Biochemist: The target is a TonB C-terminal domain-containing protein from a Candidatus Rokubacteria bacterium: MLSAVALAVLGLIDSATAQALHTQVANSLRVEWQRTTSLGGRPAIEGYVYNDSQFRIGGVRLRVEILDGSNQVVGETFGWVYGNIASRGRWPFSMPPPPADKSFRVAVESFHLVAREALGESP

The starting design is a 93-residue minibinder: MEIIDIKFDKSNGKFYVVKLKFGGIEYYLVYQDYEGDPPIVFVIIDKGDGNPDFVSVRFDPDDDDELELFYKYLKKYIPDEVVEIVKEVLKKL

Structure prediction before any mutation:
Amino acid sequence: MLSAVALAVLGLIDSATAQALHTQVANSLRVEWQRTTSLGGRPAIEGYVYNDSQFRIGGVRLRVEILDGSNQVVGETFGWVYGNIASRGRWPFSMPPPPADKSFRVAVESFHLVAREALGESP
Amino acid sequence: MEIIDIKFDKSNGKFYVVKLKFGGIEYYLVYQDYEGDPPIVFVIIDKGDGNPDFVSVRFDPDDDDELELFYKYLKKYIPDEVVEIVKEVLKKL
Repeated sequence: MLSAVALAVLGLIDSATAQALHTQVANSLRVEWQRTTSLGGRPAIEGYVYNDSQFRIGGVRLRVEILDGSNQVVGETFGWVYGNIASRGRWPFSMPPPPADKSFRVAVESFHLVAREALGESP
Repeated sequence: MEIIDIKFDKSNGKFYVVKLKFGGIEYYLVYQDYEGDPPIVFVIIDKGDGNPDFVSVRFDPDDDDELELFYKYLKKYIPDEVVEIVKEVLKKL
């Protein structure tokens, strides 16, 4: 009951097409990263988010899932991509690494659409 | 030099960003303060081609030697005028 009211308050009634578009754009996003040592000798994970959609996006939040030896998620942390990512562009990020003795994976957790960008990109 | 936008976003205290333009290139100074870890400072160099570069360091804000190494390294990639603005912004953080 409260869930149905909360969903109506959040505008789910008008959202089915918006969810489909958002999912389509989400499937066009790719995160590449590596463990690095920053200039000051401190460890980090650094890389880029690639946007292979026709939309400029912003507010990109990354979820880092921390894994045990059986590939079960045992923790999470978050990173931020500060800046908008142009259509068919990329944008860098840097964040503290998860513990060195753990595997992890990184994916885009959330973003918002900023604008549809024109196809007339130069050269 | 043209300063396009100076913003501090203190929501949750996580990110501070200064945007500036010099010589047709946009520079973004990003200060990332992750709770429990030393902050990361980096500069994004965006020539408008969708493929920006960046220079990063994670540092102890009380360690002037780490900041001086960062400034020396930045001078390899960005104009001295931009580095001086980076220094002024970091003093305010």

How does it sit?

Structural biologist: Its strands lie against the target's Tyr82 and Trp91 to Pro96, while a long loop runs from target Arg90 across to Leu39 and Arg42, where the binder's first helix also touches. All structures and outcomes here are computed, not measured.

Biochemist: Phe15, in the binder's second strand, rests on target Tyr82. Is the F15E variant a weaker or stronger partner?

Structural biologist: Apparently neither, in the predictions. Glutamate still leans on Tyr82 and adds a hydrogen bond to it, perhaps offsetting the lost ring. The parent sequence stays.

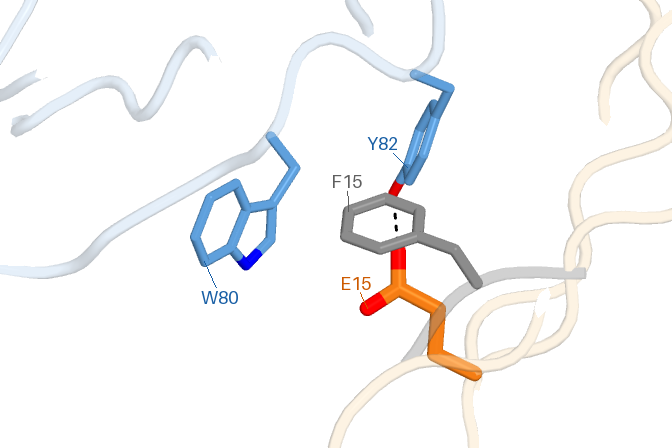
F15E, with the old side chain gray, the new one orange, and target residues Trp80 and Tyr82 blue. Only one of the repeated predictions is pictured each time, with dashes for its possible hydrogen bonds; the text counts only contacts that most of the models share.

Biochemist: Ile44, in the fourth strand, contacts target Trp91 and Pro92. Is I44P likely to make the binder stickier?

Structural biologist: No, likely far less sticky. No reliable binding arrangement emerges. Proline lacks a backbone amide hydrogen and probably disrupts the strand.

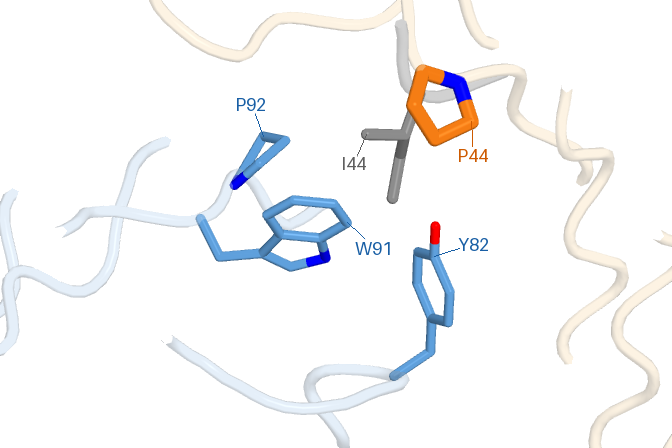
I44P beside target Tyr82, Trp91 and Pro92.

Biochemist: Loop residue Phe59 only grazes target Arg42. If F59A were made, would binding suffer?

Structural biologist: No, predicted binding actually improves, and this becomes the parent sequence. Alanine just brushes target Leu39 and Arg42, but binder Asn12 gains a hydrogen bond to target Trp80, and binder Gln32 to target Tyr82 and the Ser94 backbone. Removing bulk may let the binder settle differently.

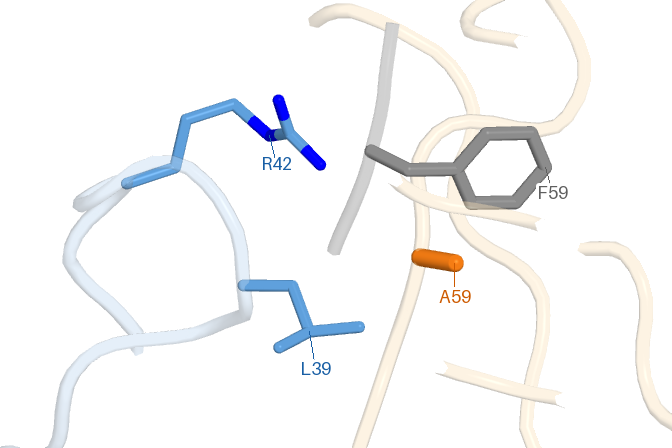
F59A near target Leu39 and Arg42, with the old binder overlaid on the new pose.

Biochemist: Phe54, in the same loop, lies against target Glu46, Pro92, Phe93 and Ser94. Should F54Y be avoided?

Structural biologist: Not necessarily; it's predicted to be neutral, so phenylalanine stays. Tyrosine keeps Glu46 and Pro92 but trades Phe93 and Ser94 for target Tyr48. Either ring seems to serve.

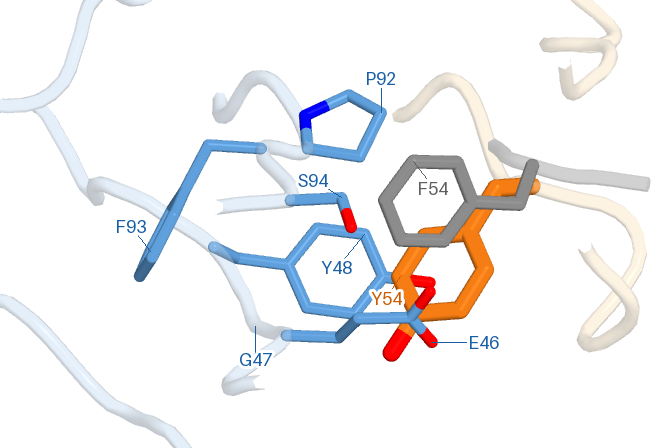
F54Y among target Glu46, Tyr48, Pro92, Phe93 and Ser94.

Biochemist: Asp80, in the binder's second helix, has no lasting contact with the target. Does D80E give a weaker or stronger partner?

Structural biologist: Stronger, the predictions suggest, so it joins F59A in the parent sequence. Glutamate makes no lasting contact either, leaving the gain unexplained by the interface, though it generally suits helices better than aspartate.

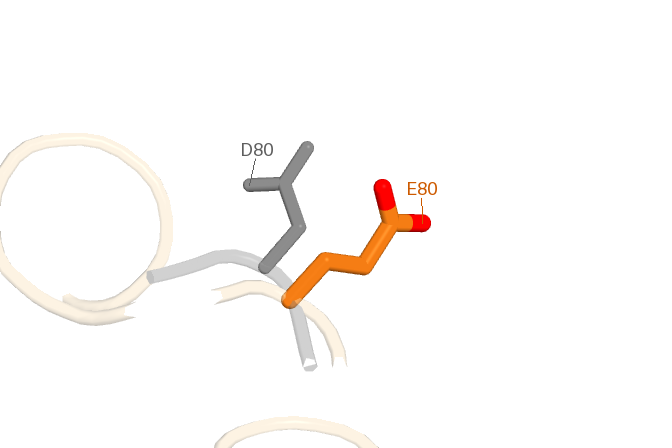
D80E, with no target residue close enough to show.

Biochemist: Gln32, in the third strand, hydrogen-bonds to target Tyr82 and the Ser94 backbone. Is Q32R likely to make the binder stickier?

Structural biologist: No, likely much less sticky, with no dependable placement on the target. Glutamine's amide both donates and accepts hydrogen bonds; arginine is longer, charged and only a donor, so it probably cannot fit the same bridge.

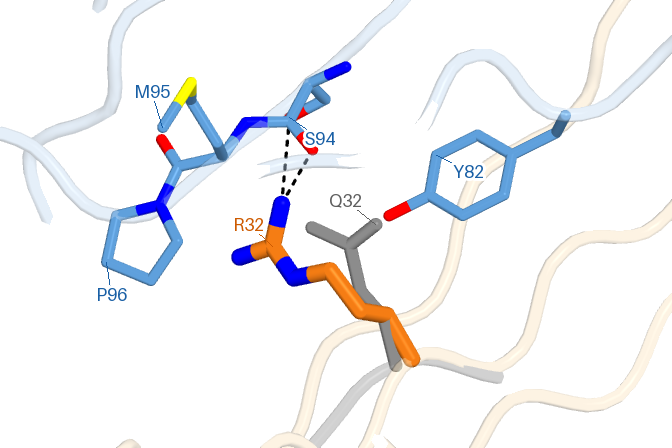
Q32R near target Tyr82, Ser94, Met95 and Pro96.

Biochemist: Loop residue Asp53 forms a salt bridge with target Arg90, and touches and hydrogen-bonds to target Tyr48. Would binding suffer with D53S?

Structural biologist: Yes, it is expected to. Serine hardly reaches those residues or target Pro92. It presumably lacks the charge and length to hold both partners.

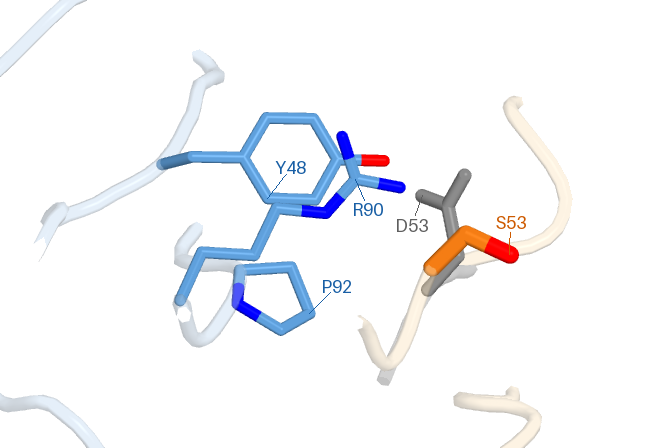
D53S beside target Tyr48, Arg90 and Pro92.

Biochemist: Its neighbor Pro52 sits against target Trp91. Should P52Q be avoided?

Structural biologist: Yes, predicted binding drops sharply. Glutamine still meets Trp91, although binder Asp53 stops packing against target Tyr48. The contacts hardly explain so large a loss; proline's rigidity may shape this loop.

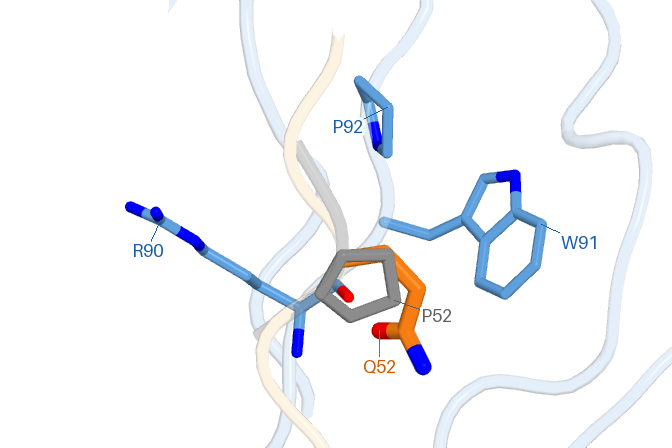
P52Q beside target Arg90, Trp91 and Pro92.

Biochemist: Back to Phe54, on target Glu46 and Pro92 to Ser94. Is the F54V variant weaker or stronger?

Structural biologist: Far weaker, as modelled. Valine retains only Pro92, and binder Asn12 loses its hydrogen bonds to the target. Since tyrosine is tolerated, this patch seems to need a broad ring.

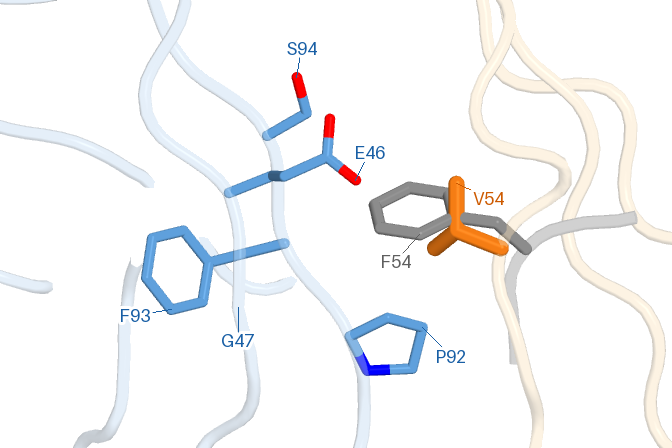
F54V near target Glu46, Pro92, Phe93 and Ser94.

Biochemist: Loop residue Asn51 only skims target Arg90. Is N51W likely to make the binder stickier?

Structural biologist: No, likely less sticky. Tryptophan does lie against target Tyr50 and Arg90, but binder Lys10 and Asn12 let go of target Trp80. The added bulk may shift the binder, gaining locally at a distant cost.

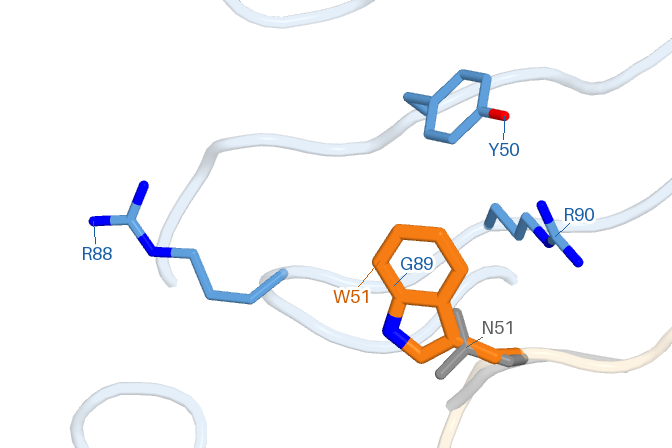
N51W beside target Tyr50 and Arg90.

Biochemist: Gly50, just before it, makes a backbone-to-backbone hydrogen bond with target Arg90. Would G50L hurt binding?

Structural biologist: Yes, predicted binding suffers. That bond survives, but leucine adds no packing of its own, and binder Phe54 loses target Phe93. The loop may need glycine's conformational freedom.

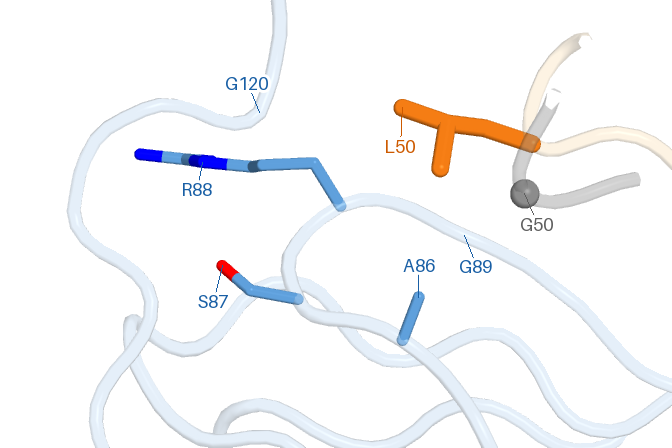
G50L near target Ala86, Ser87, Arg88 and Gly89.

Biochemist: Asn12, in an earlier loop, touches target Trp80 and hydrogen-bonds to it and to the target's Phe78 backbone. Should N12V be avoided?

Structural biologist: Yes, computed binding drops. Valine rests on Phe78, but its side chain cannot hydrogen-bond, and binder Lys10 and Tyr34 also lose Trp80. This edge apparently prefers a polar anchor.

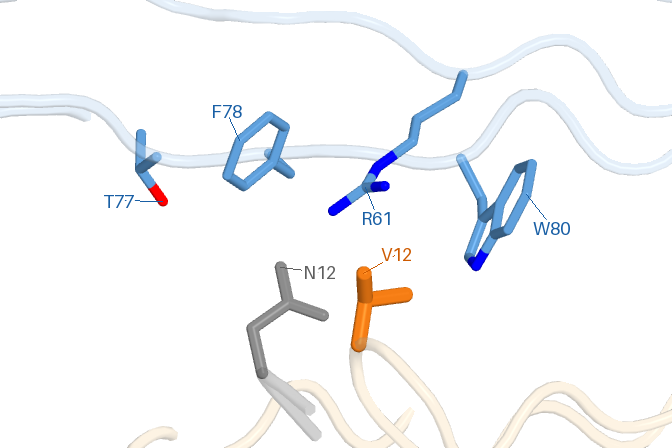
N12V beside target Phe78 and Trp80.

Biochemist: The binder's Phe42, in the fourth strand, leans on target Ser94. Is F42V a weaker or stronger partner?

Structural biologist: Weaker, by prediction. Valine makes no sustained contact, and binder Gln32 loses its hydrogen bond to target Tyr82. The ring may fill space that supports that bond.

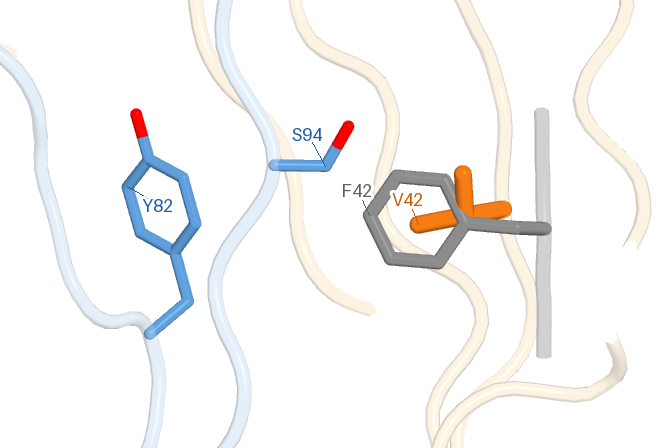
F42V near target Tyr82 and Ser94.

Biochemist: Glu66, in the first helix, touches target Leu39 and hydrogen-bonds to the target's Gly40 backbone. Is E66Y likely to make the binder stickier?

Structural biologist: No, likely far less sticky. Tyrosine finds no stable contact, and binder Asp53 loses target Tyr48 and Arg90. A carboxylate probably suits this target loop, with its backbone amides and nearby Arg42, better than a bulky ring.

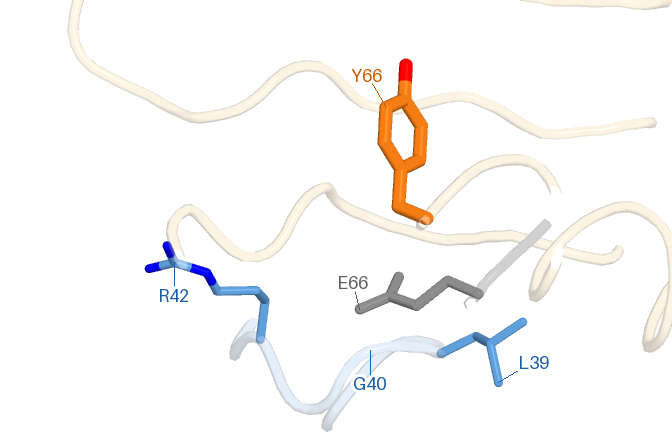
E66Y near target Leu39, Gly40 and Arg42.

Biochemist: Loop residue Arg58 contacts target Ser38, forms a salt bridge with target Glu46, and shares a backbone hydrogen bond with target Leu39. If R58E were made, would binding suffer?

Structural biologist: No, predicted binding improves, so it enters the parent sequence. Glutamate hydrogen-bonds to Ser38, rests on Leu39 and forms a salt bridge with target Arg42. Those gains seem to outweigh the like charge of nearby Glu46. Binder Phe42 also shifts from target Ser94 to Tyr82.

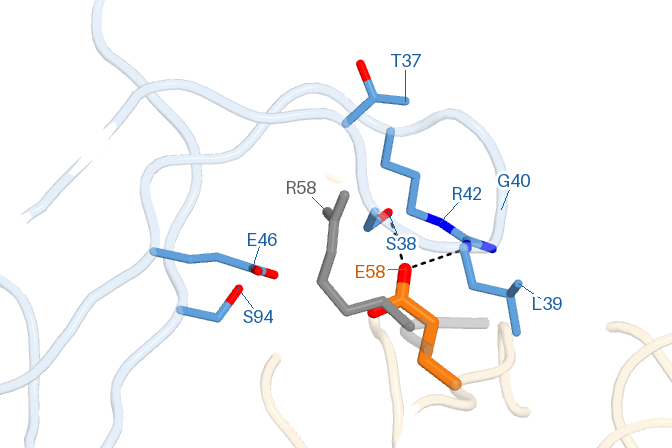
R58E among target Ser38, Leu39, Arg42 and Glu46.

Biochemist: With Phe42 now against target Tyr82, should F42M be avoided?

Structural biologist: Yes, modelled binding falls. Methionine lies on target Pro92, Phe93 and Ser94 instead, and binder Gln32 again loses its bond to Tyr82. Valine and methionine both point to the ring mattering, rather than hydrophobicity alone.

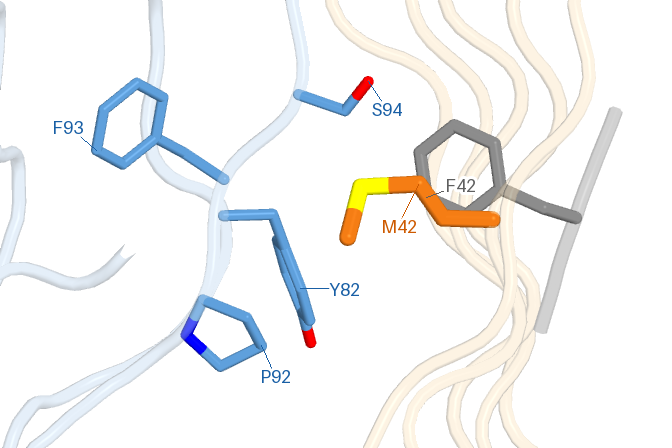
F42M among target Tyr82, Pro92, Phe93 and Ser94.

Biochemist: Which design comes out best?

Structural biologist: R58E/F59A/D80E, predicted to bind far better than the starting design, with a confidently modelled interface: MEIIDIKFDKSNGKFYVVKLKFGGIEYYLVYQDYEGDPPIVFVIIDKGDGNPDFVSVEADPDDDDELELFYKYLKKYIPEEVVEIVKEVLKKL

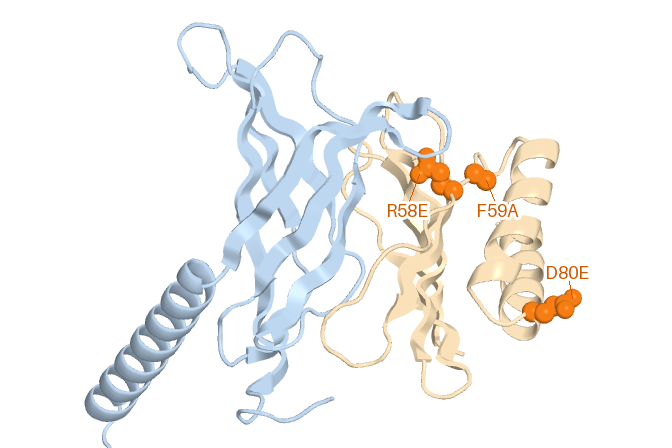
The final complex, with the target pale blue, the binder pale orange, and the substituted side chains as orange spheres.

Biochemist: What does this target want from a binder?

Structural biologist: The predictions favor aromatic rings at binder position 42, against target Tyr82, and position 54, over target Pro92 to Ser94. They favor amides at 12 and 32, hydrogen-bonding to target Trp80, Tyr82 and exposed backbone. Acidic side chains suit the target's arginines: Asp53 for Arg90, and Glu58 and Glu66 for Arg42.

They also favor keeping binder Gly50 and Pro52 in the loop beside target Arg90 and Trp91, with alanine at 59 and, for unclear reasons, glutamate at 80. Position 15 accepts either phenylalanine or glutamate. They argue against proline at strand position 44, arginine at 32, bulky residues at 50, 51 or 66, and exchanging the polar anchors or the rings at 42 and 54 for aliphatic side chains.